A binder for this site has to handle two kinds of surface at once: strands that offer backbone groups, tyrosines and aliphatic side chains, and helices where hydrophobic residues sit beside charged ones. It must cover the greasy parts without stranding the polar ones. The target is a GIY-YIG nuclease family protein from the Bacteroidota/Chlorobiota group, possibly just one domain of it, and the binder is a 122-residue nanobody. All structures and binding outcomes here come from computation, and none has been measured.

Target sequence: MNFVYVLKSQQDGKRYIGLTNNLEKRLRQHNSGKVKSTKNRRPFSLVYYEEFEDRSEAAQREKFFKTGKGREFLNNKLMVL

Starting nanobody: QVQLQESGGGSVQAGGSLTLSCAASGYITDNYTMGWFRQAPGKENEGVAAILLLLNSTTYADSVKGRFTISRDNAKDTVYLRMNSLKPEDTAIYYCASRDISDIERGSPIYWGQGTQVTVSS

Co-folded model of the target and the binder:
Amino acid sequence: MNFVYVLKSQQDGKRYIGLTNNLEKRLRQHNSGKVKSTKNRRPFSLVYYEEFEDRSEAAQREKFFKTGKGREFLNNKLMVL
Amino acid sequence: QVQLQESGGGSVQAGGSLTLSCAASGYITDNYTMGWFRQAPGKENEGVAAILLLLNSTTYADSVKGRFTISRDNAKDTVYLRMNSLKPEDTAIYYCASRDISDIERGSPIYWGQGTQVTVSS
Repeated sequence: MNFVYVLKSQQDGKRYIGLTNNLEKRLRQHNSGKVKSTKNRRPFSLVYYEEFEDRSEAAQREKFFKTGKGREFLNNKLMVL
Repeated sequence: QVQLQESGGGSVQAGGSLTLSCAASGYITDNYTMGWFRQAPGKENEGVAAILLLLNSTTYADSVKGRFTISRDNAKDTVYLRMNSLKPEDTAIYYCASRDISDIERGSPIYWGQGTQVTVSS
């Protein structure tokens, strides 16, 4: 199972979008400082995720969330903050 | 279908504390986010705090960080908002809300409670 996930940084209030096969482990890696790109933005909260059996579909969805339309989707559809 | 029932609102003096409760009935899974919104007179509805039930991941509005805590009873479909160090600007109707995030593309509705008044006097 592939997860496309959205984190919110408690430091800067901005999102991070990623792809993993183990959501709990990956969130722990982000929050323990093991991920270079997010280490200075810790801590993070998980605010959204989607599941995919097909890795290729997950990768396309991750790419979508990094576009302007993807950002608009997340801004308008998520219940909170 | 999810139904939400708030309780715990009331009046306090500035610096005081209140705890709001939201009991959910119906089918709730880890794919749900539950949270609190508030609407002050003449202002738009704003998010206050939320918890994504998967991993109990919490988020807060900047205006309440360090003062408010959202939590979940692991044995119940009940979410709490503990509000400390209350200020007059926290005066609002507080609404419990929930949403199945796995169904957002298909137009998953936000379920709302009836609202509970919180009044903070100086």

Numbering is sequential along each chain, with no antibody scheme. In the starting model, the binder's CDR2 lies along the target strand from Ser45 to Tyr49, while CDR3 reaches the target's Tyr48, Arg61, Phe73, Lys77 and Met79. Every edit is made in the binder and compared with the best design so far.

## Round 1: Ile104Thr

Ile104, in CDR3, rests against the target's Tyr48, Phe73 and Lys77. With threonine there, predicted binding is stronger, and the edit is carried forward.

Thr104 only grazes target Lys77. Binder Ala50 picks up target Met79, while binder Ile110 loses it. Giving up hydrophobic contact does not explain a gain, though a smaller, more polar residue may let the loop settle differently.

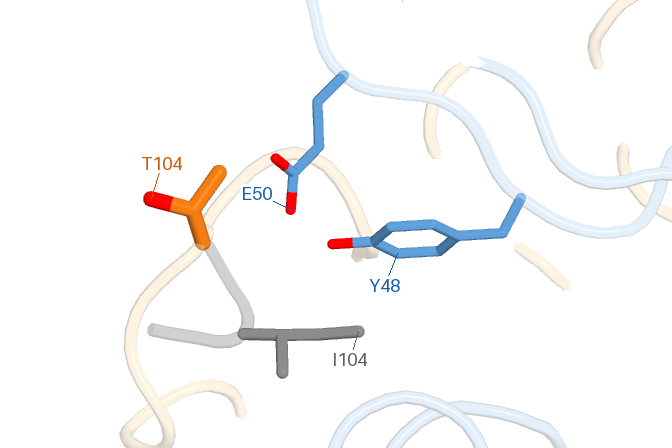
Ile104Thr near target Tyr48 and Glu50, with the old binder laid onto the new pose, the old side chain gray, the new one orange and target residues blue. Only one of the repeated predictions is pictured each time, with dashes for its possible hydrogen bonds; the description keeps to bonds found in a majority of the models.

## Round 2: Leu54Phe/Thr58Ser

In CDR2, Leu54 leans on target Tyr49, and the backbone of Thr58 hydrogen-bonds to target Ser45. The pair is predicted to be highly damaging and is dropped.

The model cannot place this variant reliably. A rigid ring may crowd Tyr49, or losing threonine's branch may loosen the binder's strand, but the two effects cannot be separated.

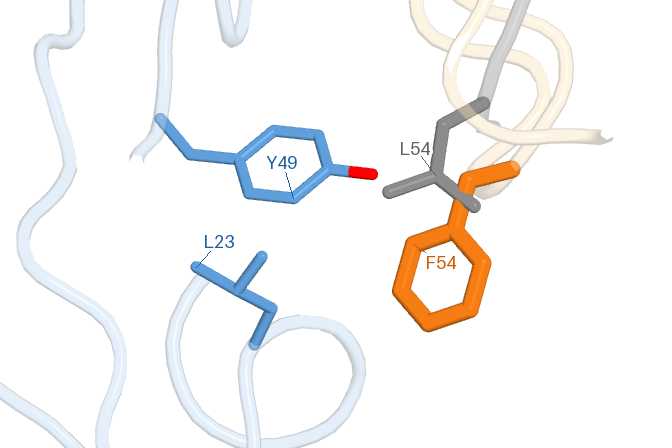
Leu54Phe with target Leu23 and Tyr49.

## Round 3: Ser57Val

Ser57, in CDR2, touches target Leu46 and hydrogen-bonds to its backbone. Predicted binding is much weaker with valine, so serine stays.

No dependable complex emerges. Valine has no hydroxyl and adds branched bulk, so it probably leaves a target backbone group covered but without a partner.

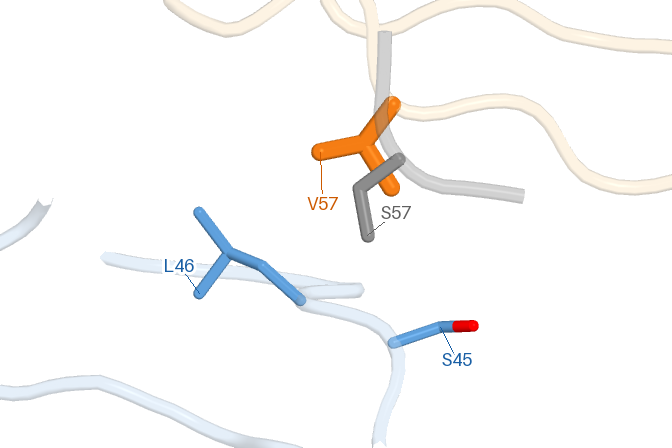
Ser57Val with target Ser45 and Leu46.

## Round 4: Arg106Leu

Arg106, in CDR3, makes no persistent contact with the target. Leucine is predicted to be strongly deleterious, and the edit is not kept.

Leu106 does reach target Phe73, a chemically sensible partner. Meanwhile, binder Phe37 and Ala50 gain target Val80, and Ala50 loses Met79. The nanobody may be shifting to accommodate the leucine, although these contacts hardly account for so large a loss.

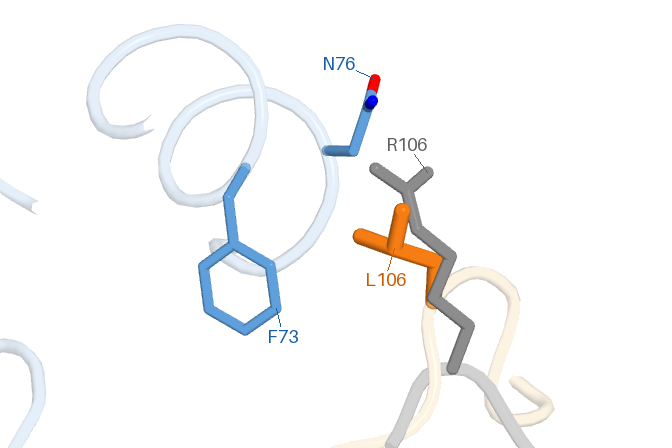
Arg106Leu with target Phe73 and Asn76.

## Round 5: Glu105Ser

Glu105, in CDR3, forms a salt bridge with target Arg61 in the starting model but has no stable partner in the best design so far. Serine gives weaker predicted binding and is set aside.

Ser105 just brushes target Lys77, and binder Ala50 again trades target Met79 for Val80. In this version of the loop, serine seems to offer little in return for that shift.

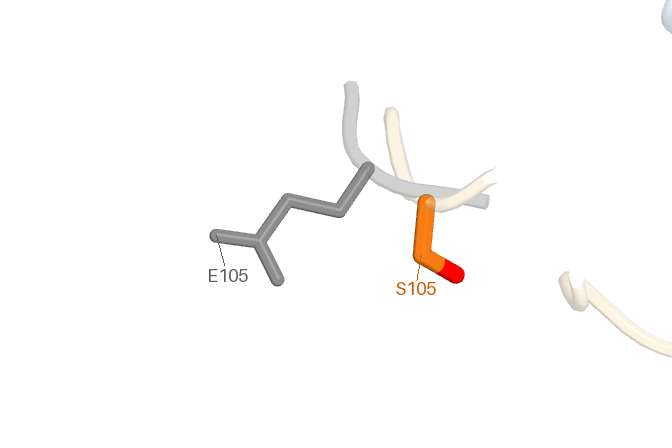
Glu105Ser, with no target residue close enough to be drawn.

## Round 6: Glu105Gly

The same unpartnered Glu105 now loses its side chain altogether. This is predicted to be severely damaging, and glutamate remains.

Gly105 finds no lasting contact, and binder Ala50 comes away from target Met79. Glycine may make CDR3 too flexible, which would fit its faring worse than serine.

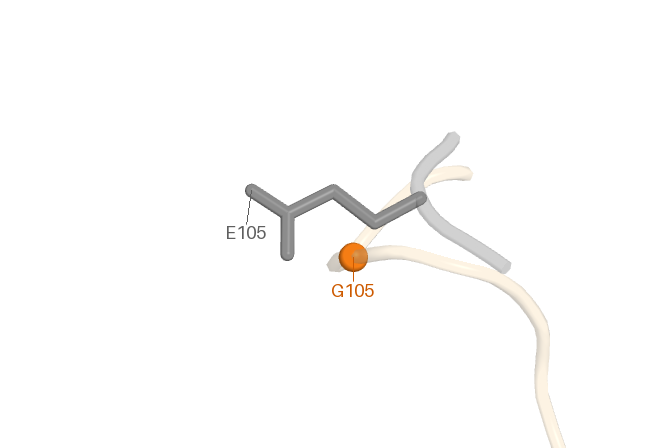
Glu105Gly, with no target residue near enough to show.

## Round 7: Leu52Phe

Leu52 sits at the center of the CDR2 contact, against target Leu46, Val47 and Tyr49. Phenylalanine makes predicted binding far weaker and is rejected.

The variant has no trustworthy docked position. Both side chains are hydrophobic, so shape is the likely problem: a space that suits leucine need not hold a longer, flat ring.

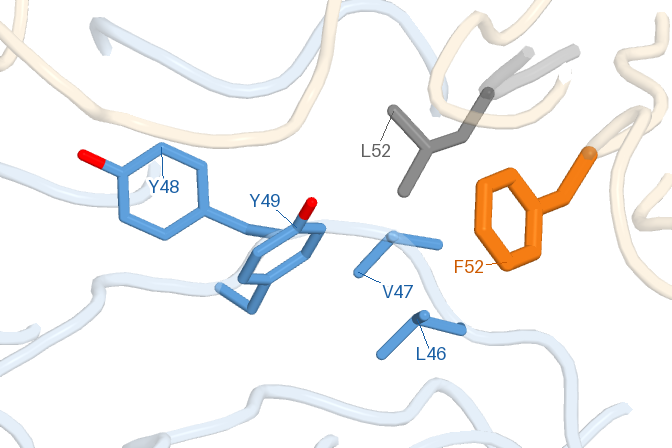
Leu52Phe with target Leu46, Val47, Tyr48 and Tyr49.

## Round 8: Gly35Leu/Thr59Lys

Gly35, in CDR1, lightly touches target Met79, and Thr59, in CDR2, lies against target Val47. Together the edits are predicted to be strongly deleterious, and neither is kept.

The binding mode becomes uncertain. Leucine adds bulk where there was no side chain, and lysine brings a charge to a hydrophobic contact. Either could be responsible.

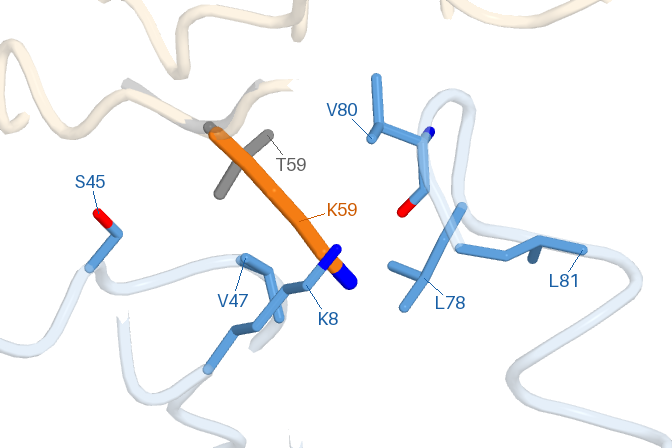
Thr59Lys, with the variant laid onto the earlier design's pose, near target Lys8, Ser45, Val47 and Val80.

## Round 9: Arg99Trp

In the best design so far, Arg99 of CDR3 hydrogen-bonds to the backbone of target Asn76 and lies along target Lys77, despite their like charges. Predicted binding is much weaker with tryptophan, so arginine stays.

The model settles on no convincing arrangement. Any relief from charge repulsion is apparently outweighed by losing a long, flexible hydrogen-bond donor, or by the bulk of the ring.

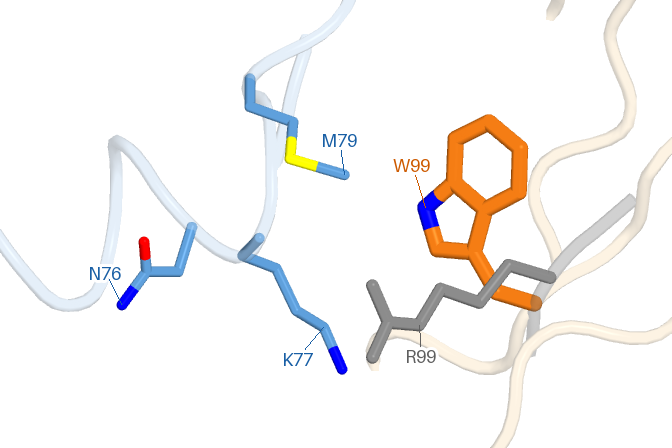
Arg99Trp with target Asn76, Lys77 and Met79.

## Round 10: Arg99Tyr

Tyrosine, a smaller aromatic with a hydroxyl, now replaces the arginine that contacts target Asn76 and Lys77. It is predicted to be very damaging and is discarded.

Again the complex cannot be modelled with confidence. Both rings can donate a hydrogen bond, so the position probably depends on arginine's particular reach and flexibility.

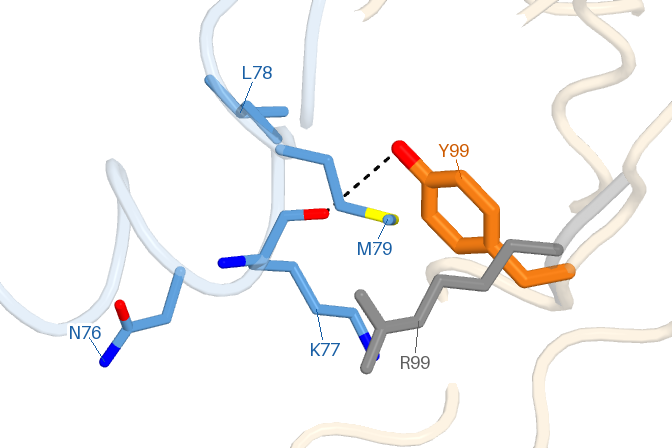
Arg99Tyr with target Asn76, Lys77, Leu78 and Met79.

## Round 11: Arg106Leu/Gly107Asn

Neither Arg106 nor its CDR3 neighbor Gly107 holds a lasting contact with the target. The pair is predicted to be beneficial, and it joins Thr104 in the best design so far.

Leu106 now lies against both Phe73 and Asn76 of the target, while Asn107 has no regular target partner. Round 4 tested the same leucine on the same background, so adding Asn107 is what reverses the result. It may shape the turn so that leucine seats properly. Its effect without the leucine is untested.

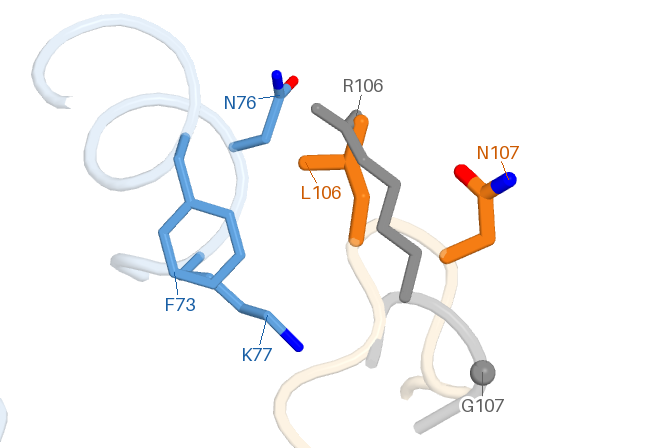
Arg106Leu/Gly107Asn with target Phe73, Asn76 and Lys77.

## Round 12: Leu55Ile

Leu55, in CDR2, rests on Glu24 in a target helix. Its isomer gives weaker predicted binding and is not adopted.

Ile55 keeps target Glu24 and adds Leu46, so the contacts do not explain the loss. Branching closer to the backbone may strain the CDR2 turn.

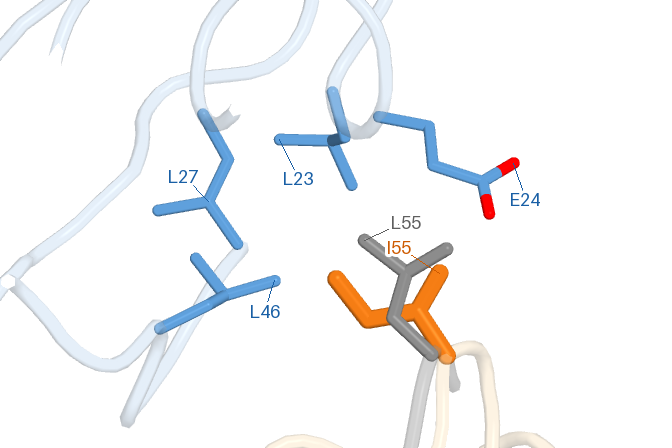
Leu55Ile with target Leu23, Glu24, Leu27 and Leu46.

## Round 13: Leu55Ser/Glu105Arg

Leu55 covers target Glu24, and in the current CDR3 the backbone of Glu105 hydrogen-bonds to target Lys77. Predicted binding is far weaker for this combination, which is dropped.

No reliable pose is found. Serine removes hydrophobic surface, and arginine puts a positive charge near the target's lysine, but the blame cannot be assigned to either alone.

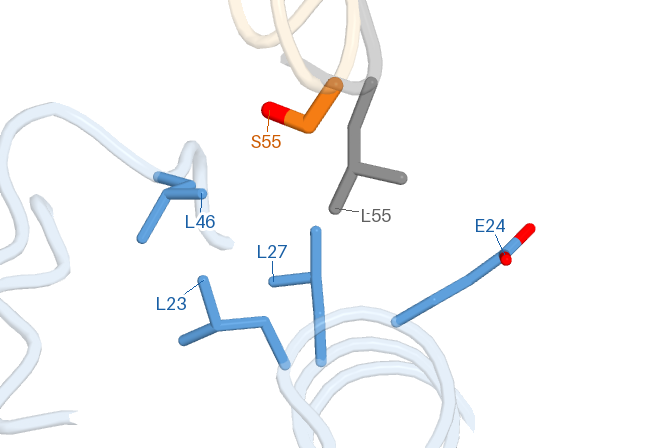
Leu55Ser, with the variant laid onto the earlier design's pose, near target Leu23, Glu24, Leu27 and Leu46.

## Round 14: Glu105Trp

Glu105, with its backbone bond to target Lys77, is exchanged for the largest side chain. The edit is predicted to be highly deleterious and is left out.

Trp105 makes no consistent contact. Binder Leu106 loses target Asn76, binder Ser108 loses its hydrogen bond to target Lys77, and binder Ala50 gains target Val80. The ring seems to displace this part of the loop.

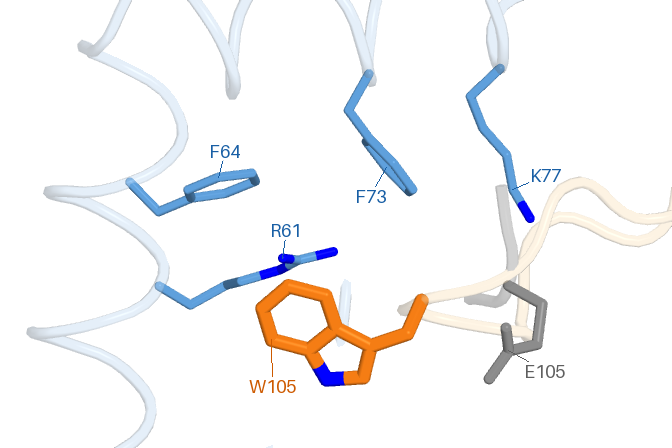
Glu105Trp with target Arg61, Phe64, Phe73 and Lys77.

## Round 15: Leu54Met

Leu54, against target Tyr49, becomes methionine. The edit is predicted to be tolerated, with no clear gain, so leucine stays.

Met54 keeps the tyrosine contact, while binder Leu55 gains target Leu23 and binder Arg99 gains target Met79. A flexible hydrophobic side chain of similar size apparently does the same job.

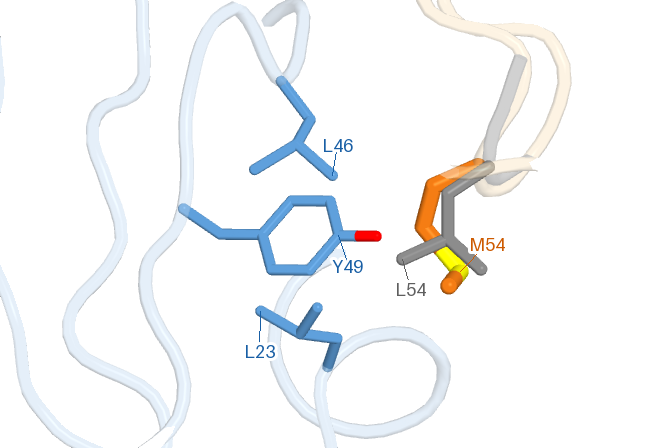
Leu54Met with target Leu23, Leu46 and Tyr49.

## Round 16: Glu105Ser

Serine is tried again at Glu105, now in the loop containing Leu106 and Asn107, where its backbone bonds to target Lys77. Predicted binding is stronger, and the edit is carried forward.

Ser105 preserves that backbone bond, so the contacts show no obvious source for the gain. The contrast with round 5 suggests that once the loop is held through its backbone, the glutamate is dispensable and a small polar residue fits more easily.

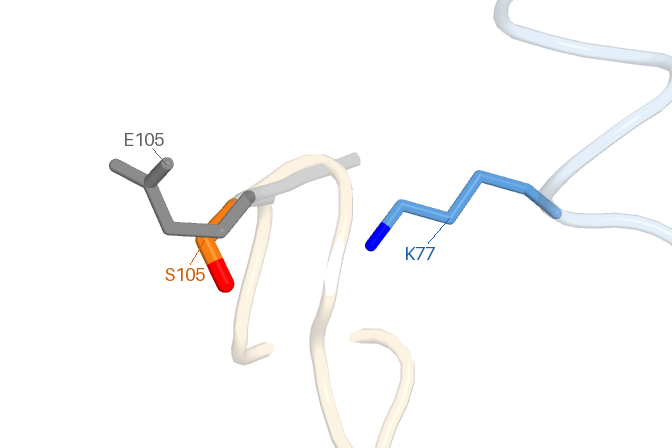
Glu105Ser with target Lys77.

## Round 17: Ser102Gly

Ser102, in CDR3, has no sustained target contact. Glycine is predicted to be deleterious, and serine is retained.

Gly102 has no target partner either, but the surroundings change. Binder Ala50, Thr59 and Leu106 lose target Met79, Val47 and Asn76, respectively, while binder Arg99 gains a bond to the backbone of target Lys77. Added loop flexibility may be unsettling the wider interface.

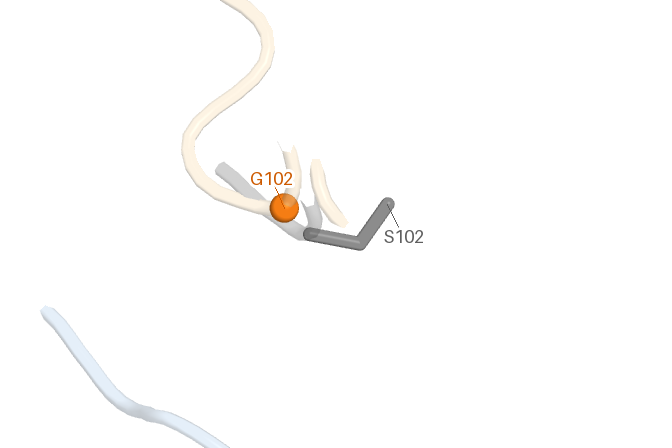
Ser102Gly, with no target residue close enough to be drawn.

## Round 18: Asn56Ser

Asn56 lies in CDR2 without engaging the target in any steady way. Serine is predicted to be neutral and is not taken up.

Ser56 stays similarly unengaged, as expected for a swap between small polar residues that probably face solvent.

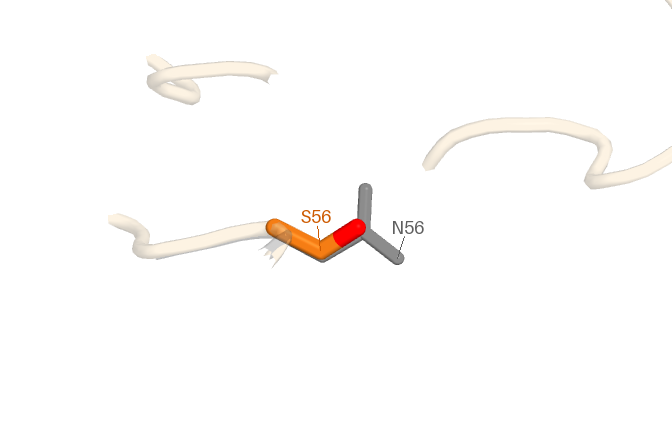
Asn56Ser, with no target residue near enough to show.

## The resulting design

The overall best is the round 16 design, carrying Ile104Thr/Glu105Ser/Arg106Leu/Gly107Asn, all in CDR3. Its predicted binding is much stronger than that of the starting nanobody, and its interface is modelled with confidence.

Final nanobody: QVQLQESGGGSVQAGGSLTLSCAASGYITDNYTMGWFRQAPGKENEGVAAILLLLNSTTYADSVKGRFTISRDNAKDTVYLRMNSLKPEDTAIYYCASRDISDTSLNSPIYWGQGTQVTVSS

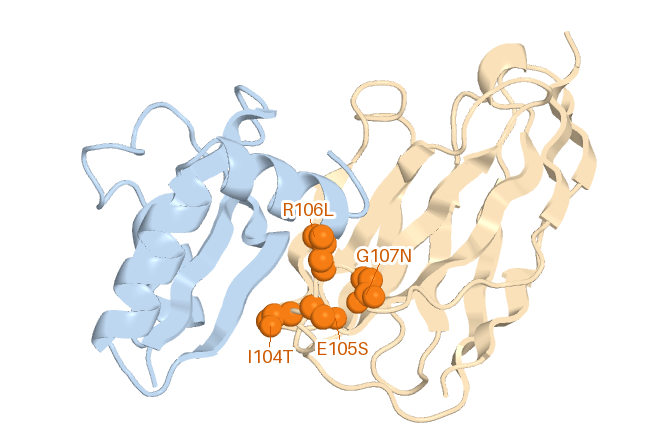
The whole final complex, with the target pale blue, the binder pale orange and the side chains that differ from the start as orange spheres.

## What this target wants from a binder

Along the target strand from Ser45 to Tyr49, the predictions favor closely fitted aliphatic side chains alongside hydrogen bonds involving the backbone. That means leucine at binder position 52, leucine or methionine at 54, and serine at 57 to bond with target Leu46. Binder Thr58 and Thr59 extend this contact, Asn31 and Ile101 also engage target Tyr49, and Leu55 covers the neighboring Glu24. Further out, binder Thr33, Phe37 and Ala50 surround target Met79, and Lys65 bonds to the backbone of target Gln10.

At the helix bearing target Phe73, Asn76 and Lys77, the predictions favor arginine at binder position 99 and leucine at 106, provided Asn107 accompanies it. Small polar residues suit 104, which ends up against target Glu50, and, in this loop, 105. Target Lys77 is held by the backbones of binder Asp103 and Ser105 and by Ser108.

The models argue against aromatic rings at binder positions 52, 99 and 105, beta-branched hydrophobic residues at 55 and 57, and glycine at 102 or 105. They also favor judging CDR3 edits together with their neighbors, since the same edit can be predicted to hurt in one loop and help in another.